Mutations in a minibinder against an Exiguobacterium RDD domain-containing protein

The target was an RDD domain-containing protein from Exiguobacterium.

Target sequence: MDGLLKRRIGAGVVDVLVQGIVSGVLEKTLLKRVKNKTVHALITEPAVNCFIETVQLSTGSGQTVGQRLFRIQVVSENGQPLAVKQIAKRIVYRETIAPIKTWKNRKVYLRDGSILPEDEFAGTRVIRKIN

Starting binder sequence: SSPEEEEERESAEIVDGIATVVIAPADEPMAAVEEAAANGDDDEEELDRNLHFLKIYLRLLLFLAPYSDLPGLREYILEVASFILEAIARSS

Folding the sequences together gives this model.
């Protein structure tokens, strides 16, 4: 089993939990004024989560909290620093189309965890961060 | 010591840790519930916290769904799904 894929899955689990905690705190402090729960669940929470990850990936090392824990990093295929638009495209694709594409083509994508559908779409890859 | 040996041991421990985190997801949400409970006392706020945990677990399930063929993760995914269904039944 590919260790990079396992690290990437673990990082994603940690990131989901971190985003849930941050969203919960923000709901109680700053976002209490959003009274329409459907708007909050469909628009506000995804937007906050997207913003959190974009900030994490655009600062310094190209890593979310979970990715730092599991010592992996997102890099651009073109060798340039991650662009904010590139990060945003990756997140939106990951939250919409990528789960279906990953499942339909799992024999291809789950052999090597370096490039999932969102990475193909955004022009990124995930690598092991080594000393 | 060798960095390569340390990374291999870390990777093995991380893989075991992933399985543990996948199997026991309640520890971190429970800590968040306890922290939020310190800020609120109403039954309505407790219901909102329970719905928030349900949303977190649902998102976790959706994140893990494409990986359901992987060894060890299928059983964790089924446990999370059971927990979500049980929570929905209680919250009617």
């Amino acid at each position: 089993m590919d260790g990079l894929l396992k690290r990437r899955i673990g990082a994603g689990v940690v990131d989901v939990l971190v985003q849930g905690i941050v969203s919960g705190v923000l709901e109680k402090t700053l976002l209490k004024r959003v009274k329409n729960k459907t708007v909050h669940a469909l628009i506000t929470e995804p937007a906050v989560n997207c913003f959190i990850e974009t900030v994490q990936l655009s600062t310094g090392s190209g890593q979310t909290v979970g990715q730092r824990l599991f010592r992996i990093q997102v890099v651009s295929e073109n060798g340039q620093p991650l662009a904010v638009k590139q990060i945003a495209k990756r997140i939106v694709y990951r939250e919409t189309i990528a789960p279906i594409k990953t499942w339909k083509n799992r024999k291809v994508y789950l052999r090597d965890g370096s490039i999932l559908p969102e990475d193909e779409f955004a022009g990124t890859r995930v690598i092991r961060k080594i000393n | 010591s060798s960095p390569e040996e340390e990374e291999e041991r870390e990777s093995a421990e991380i893989v075991d840790g992933i399985a543990t985190v996948v199997i026991a997801p309640a520890d971190e949400p429970m800590a968040a519930v306890e922290e939020a409970a310190a800020n609120g006392d109403d039954d309505e706020e407790e219901l909102d916290r329970n719905l928030h945990f349900l949303k977190i677990y649902l998102r976790l399930l959706l994140f893990l769904a494409p990986y359901s063929d992987l060894p060890g993760l299928r059983e964790y995914i089924l446990e999370v799904a059971s927990f979500i269904l049980e929570a929905i039944a209680r919250s009617s």

All structures and effects on binding described here were computational predictions, not measurements.

The first variant, S11A+F63R, had a positive predicted effect and became the parent. The starting binder had no reliable pose, whereas this one docked with its Arg63 against target Arg94, forming a salt bridge to Glu95 despite the nearby like charge. Binder Ala11 made no consistent contact, but neither mutation was tested alone.

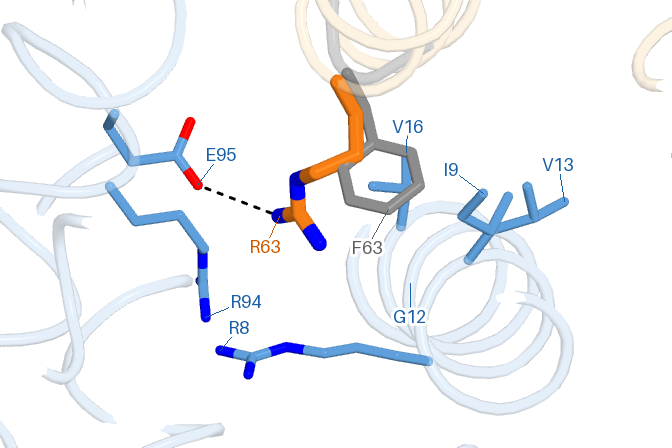
F63R near target Val16, Arg94 and Glu95, with the old side chain gray, the new one orange and target residues blue. Dashes in these pictures mark polar contacts in a single prediction; the text counts only contacts that most of the models share.

E8I was predicted to bind more weakly and was dropped. In the binder's first helix, Glu8 had lacked a stable contact, while Ile8 rested against target Lys6. The pose shifted, however, and binder Leu70 and Tyr76 lost contacts with target Leu110, Met1 and Lys6, which may have outweighed the gain.

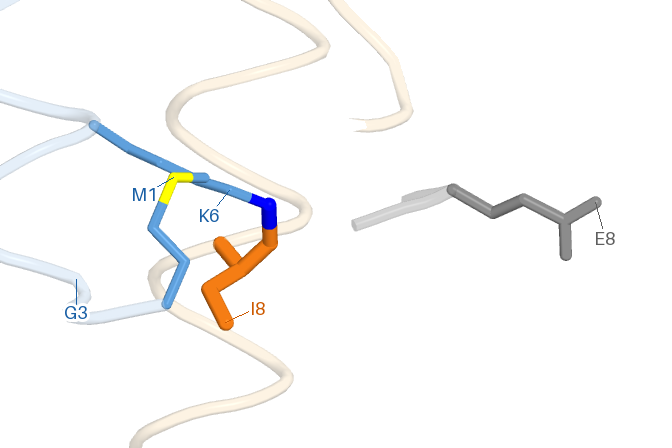
E8I near target Met1, Gly3 and Lys6, with the old binder overlaid on the new pose.

L70N was computed to be strongly favorable and was carried forward. Leu70, in a binder loop, had lain against target Met1 and Leu110; Asn70 had no lasting contact. The binder repositioned, its Glu8 and Glu10 forming salt bridges with target Arg106 and Lys6, respectively, and its Ile14 meeting Lys6. Removing the greasy loop side chain may have released the binder from a poorer arrangement.

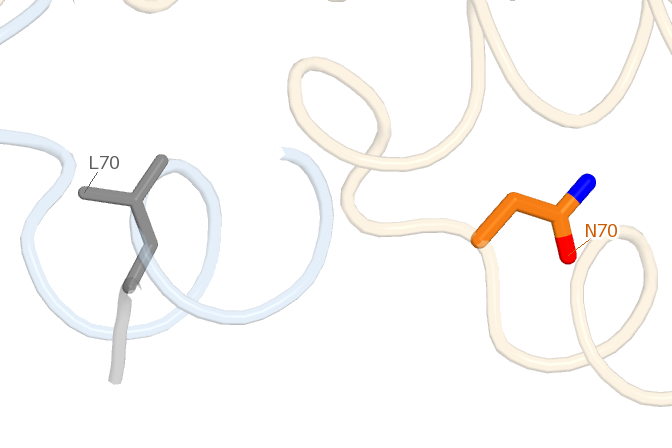
L70N, with the old binder overlaid on the new pose and no target residue close enough to draw.

The predicted effect of P66T was negative, so the parent was retained. Pro66, in the binder's second helix, had contacted target Pro99, Thr102 and Trp103, with a backbone hydrogen bond to Arg106. Thr66 kept only Thr102, and binder Asp69 lost its salt bridge to Arg106. The proline ring probably fitted this largely nonpolar patch better.

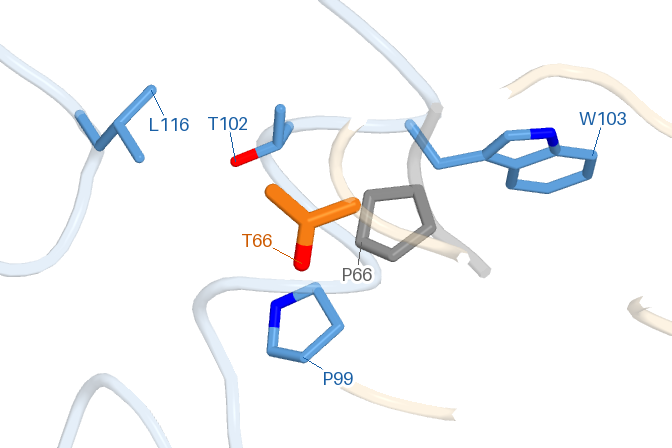
P66T near target Pro99, Thr102 and Trp103.

E10D+R59E+Y67I was predicted to bind far more weakly and was discarded. No dependable pose remained. In the parent, Glu10 had paired with target Lys6, Arg59 with target Gln19 and Glu95, and Tyr67 had covered target Leu5, Ile9 and Leu110. A shortened acid, a charge reversal beside Glu95 and a lost aromatic ring were all plausible causes.

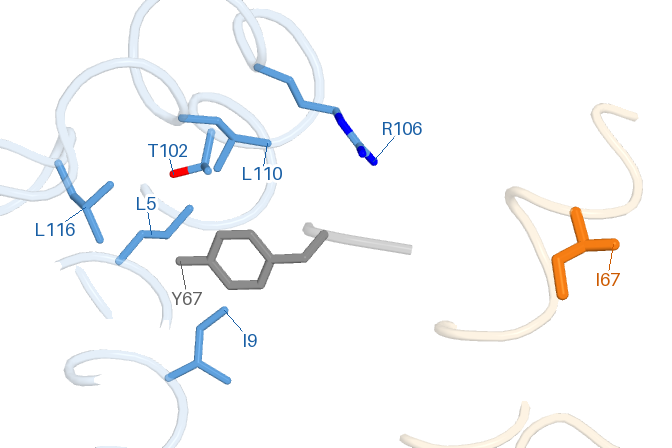
Y67I near target Leu5, Ile9 and Leu110, with the variant overlaid on the parent's pose.

D48W left predicted binding essentially unchanged and was not adopted. Binder Asp48 had formed a salt bridge with target Lys37, and Trp48 lay against the same lysine instead. With contacts also gained and lost elsewhere, nonpolar packing appeared to be an even trade for the charge pair.

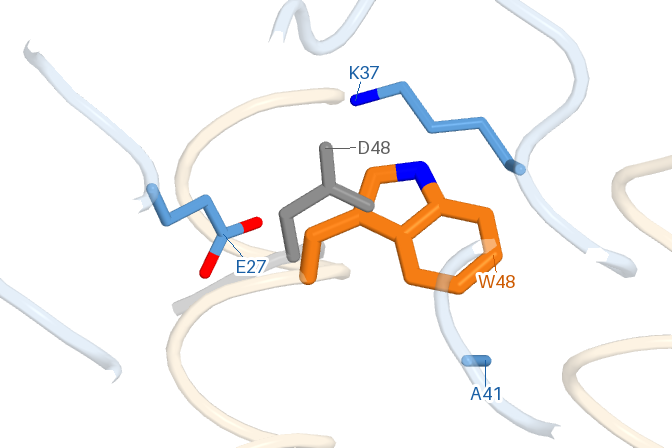
D48W near target Glu27, Lys37 and Ala41.

E7D+R59L+R74A was computed to be unfavorable and was set aside. Binder Asp7 lost the salt bridge that Glu7 had made with target Lys6. Binder Leu59 only grazed target Val16 and Asn49 and could not reproduce the arginine's polar bonds to Gln19 and Glu95, while Ala74 gave up the contact of Arg74 with target Trp103. Any of these losses could have contributed.

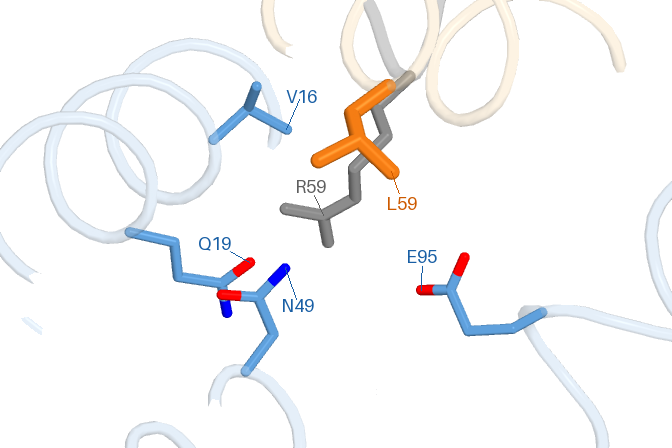
R59L near target Val16, Gln19, Asn49 and Glu95.

For A65L, the predicted effect was neutral, and the parent stood. Both alanine and leucine at this binder position only brushed target Trp103, so the extra bulk apparently found little to engage.

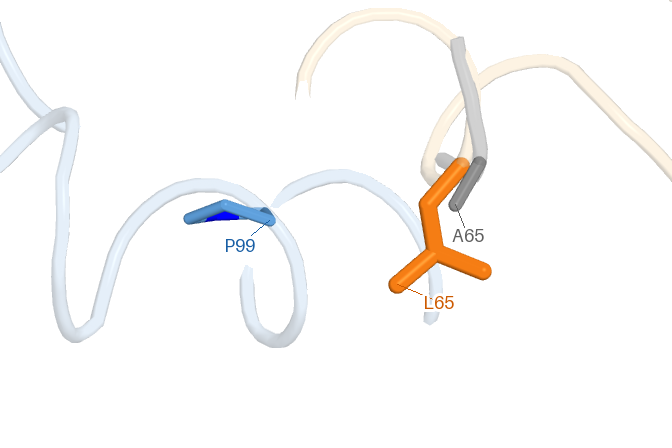
A65L near target Pro99.

E7T also made no appreciable predicted difference and was not kept. Binder Thr7 lightly touched target Leu5 and Leu110 in place of the Glu7 salt bridge to Lys6, and binder Glu8 lost its pairing with target Arg106. Neither charge pair seemed essential.

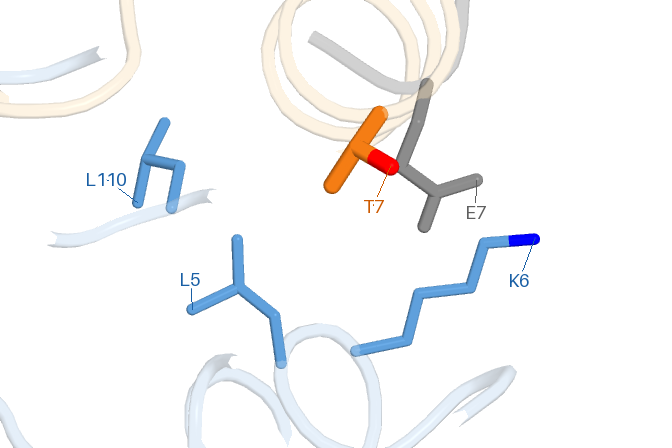
E7T near target Leu5, Lys6 and Leu110.

E8I, now tested in the parent containing L70N, was predicted to bind more tightly and became the new parent. Binder Ile8 exchanged the glutamate's salt bridge with target Arg106 for packing against Leu110, and binder Ala11 settled against target Leu5. The contrast with the earlier E8I variant suggested that isoleucine helped only once the pose had given it a hydrophobic partner.

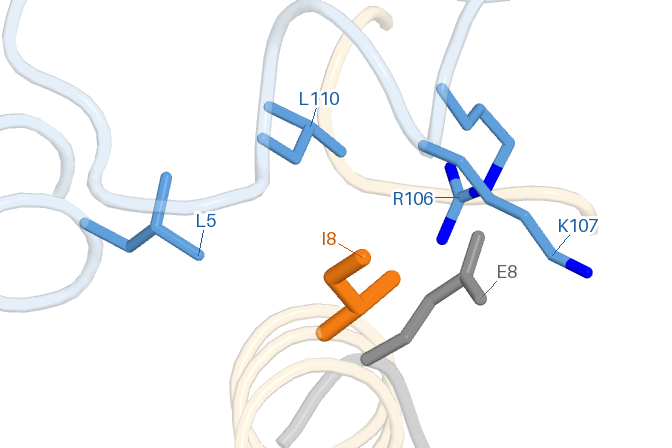
E8I near target Leu5, Arg106 and Leu110.

L62R had a strongly negative predicted effect and was rejected. Binder Leu62 had barely reached target Pro99, and Arg62 made only marginal contact with Glu95 and Pro99. The pose shifted, separating binder Ile8, Glu10 and Ala11 from target Leu110, Lys6 and Leu5, respectively. The cost thus seemed to arise in the first helix, away from the mutation.

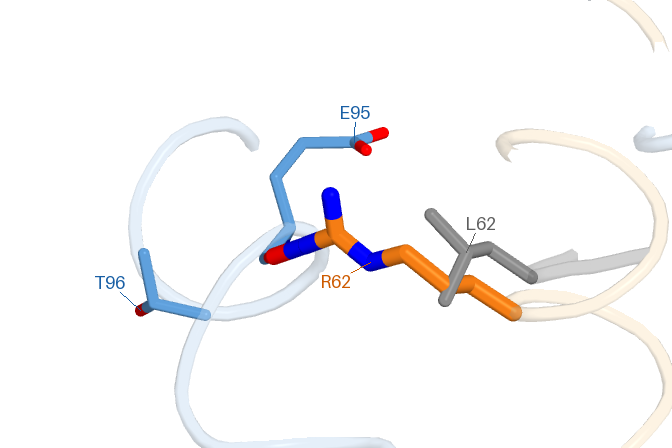
L62R near target Glu95 and Thr96.

I8V was predicted to weaken binding, and isoleucine was retained. Binder Val8 still contacted target Leu110, and binder Arg59 gained a salt bridge to target Glu95, so the contacts did not readily explain the decline. The smaller side chain may have covered the leucine less fully.

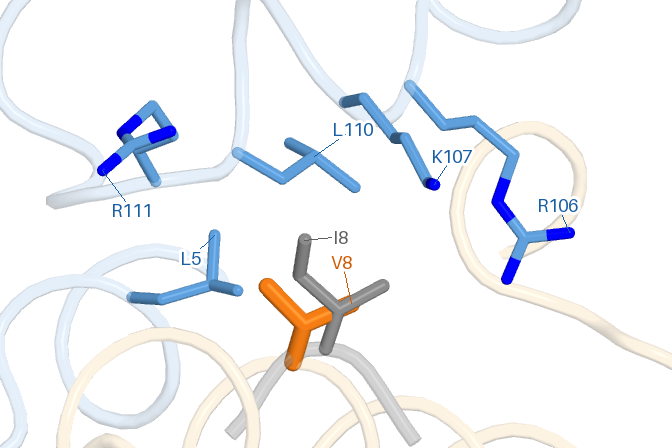
I8V near target Leu5, Arg106 and Leu110.

R63T was computed to be neutral and was not carried forward. Binder Thr63 kept the contact with target Gly12 but lost Val16, Arg94 and the salt bridge to Glu95. Compensation may have come from binder Arg59, which took over that bridge, and from removing a positive charge beside target Arg94.

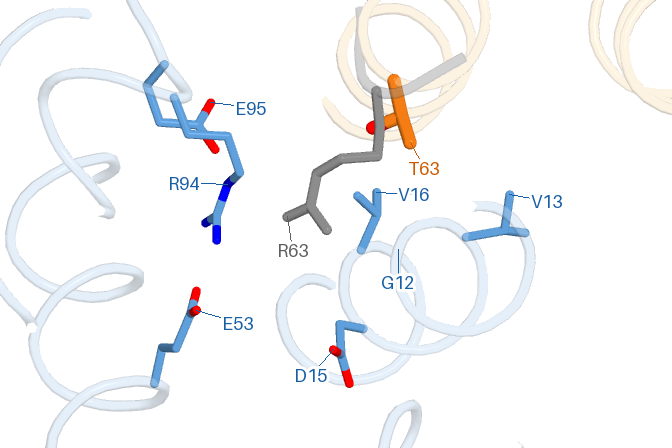
R63T near target Gly12, Val16, Arg94 and Glu95.

The predicted effect of V15A+E46A+I88A was positive, and this variant replaced the parent. In the binder, Ala15 touched target Ile9 more lightly than valine had, position 46 remained without a regular contact, and Ala88 met target Lys37 as isoleucine had. Binder Ile18, Leu47 and His52 gained contacts with target Val13, Lys37 and Glu45, respectively. Smaller side chains may have let the helices seat better, although no single mutation could be credited.

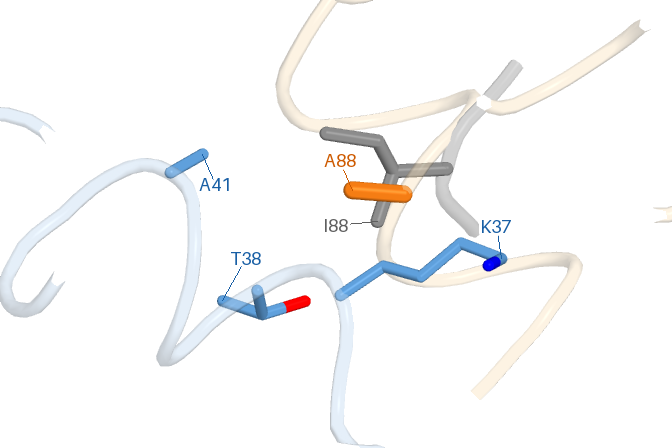
I88A near target Lys37, Thr38 and Ala41.

With K55R, predicted binding stayed about level, and the parent was kept. Binder Lys55 already hydrogen-bonded to target His40, lay against Ala41 and formed a salt bridge with Glu45. Arg55 preserved these and added a bridge to Glu27, suggesting that either basic residue satisfied this acidic site.

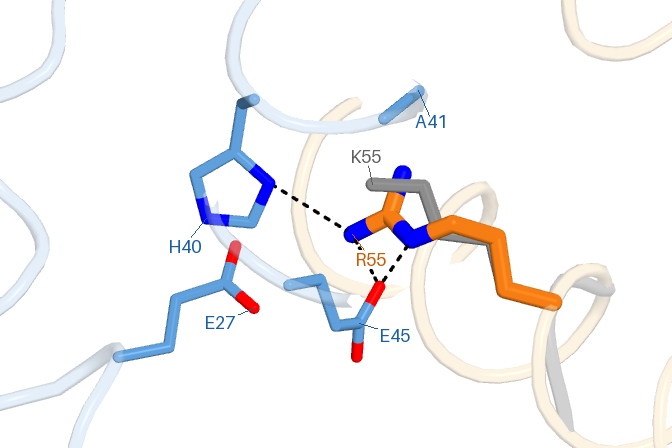
K55R near target Glu27, His40, Ala41 and Glu45.

L62R, repeated in the updated parent, was computed to be strongly unfavorable and was discarded. Where Leu62 had skimmed target Glu95 and Pro99, Arg62 now formed a salt bridge and a hydrogen bond with the former and packed against the latter. Yet the pose moved again, detaching binder Ile8 from target Leu110 and binder Glu10 from target Lys6. The local gains apparently could not offset that displacement.

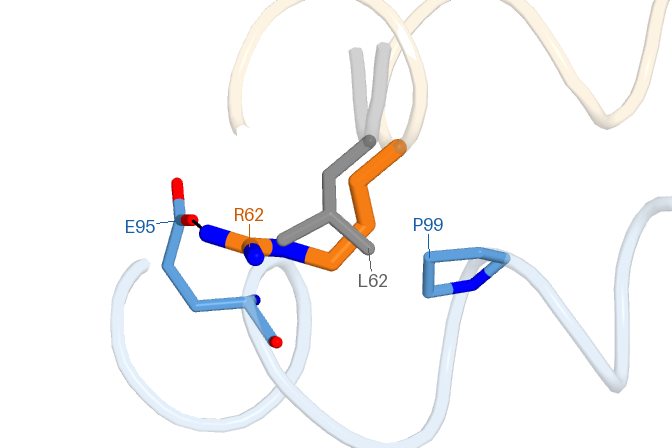
L62R near target Glu95 and Pro99.

K55R+L62R was predicted to bind much more weakly and was not retained. Binder Arg55 kept the salt bridge to target Glu45 but lost His40 and Ala41, while Arg62 engaged target Glu95 and Pro99. The pose shifted and the same first-helix contacts disappeared. Since K55R alone had been neutral, L62R was the likely cause.

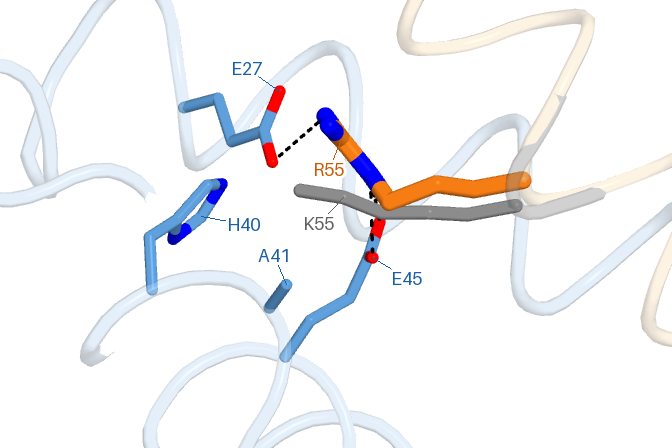
K55R near target Glu27, His40, Ala41 and Glu45.

F53D+I56T+A65L produced no clear predicted change, leaving the parent in place. Binder position 53 had no persistent target contact as either residue. Thr56 loosened the contact of Ile56 with target Gly20, whereas Leu65 packed against target Pro99 and Trp103, which alanine had scarcely reached. These changes may have offset each other or simply been minor.

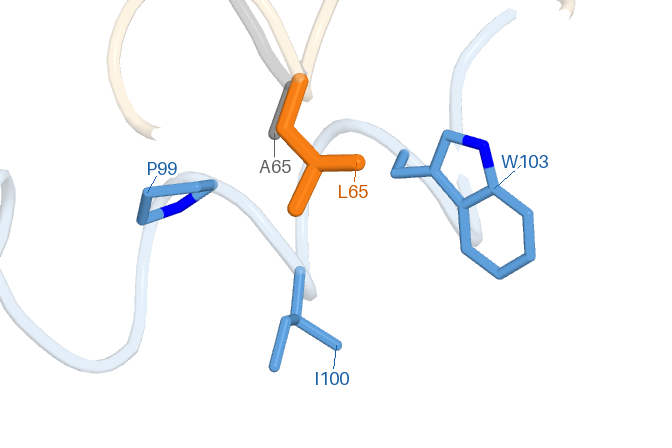
A65L near target Pro99, Ile100 and Trp103.

The best design overall carried E8I+S11A+V15A+E46A+F63R+L70N+I88A. It had a confidently modelled interface and was predicted to bind far more tightly than the starting binder.

Final binder sequence: SSPEEEEIREAAEIADGIATVVIAPADEPMAAVEEAAANGDDDEEALDRNLHFLKIYLRLLLRLAPYSDNPGLREYILEVASFILEAAARSS

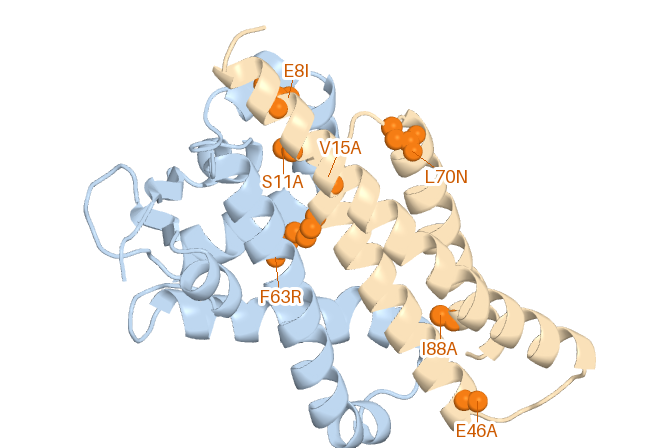
The final complex, with the target pale blue, the binder pale orange and side chains differing from the start shown as orange spheres.

Overall, the predictions favored nonpolar coverage of the target's helices, flanked by complementary charges. Binder Ile8, Ala11 and Tyr67 covered the patch formed by target Leu5, Ile9 and Leu110, with isoleucine preferred over valine or glutamate at position 8 in this pose. Binder Ile18 and Leu60 continued the packing over target Val13 and Val16. Proline was preferred to threonine at binder position 66, against target Pro99 and Thr102, and polar asparagine to leucine at loop position 70.

The favored design placed acidic residues opposite target Lys6 (binder Glu10), Arg111 (Glu4), Arg106 (Asp69) and Lys37 (Glu44 and Asp48), although position 48 also tolerated tryptophan. Lysine or arginine at binder position 55 suited target Glu45. Binder Arg59 bonded to target Gln19, and both variants replacing it fared worse, though each carried other mutations. Arg63 paired with target Glu53 and Glu95, but threonine had been tolerated there.

The predictions argued most consistently against arginine at binder position 62, which accompanied displacement of the first helix in every variant containing it. Extra salt bridges or bulk did not reliably help; what the models favored was a pose that kept the first helix against target Leu5, Lys6 and Leu110.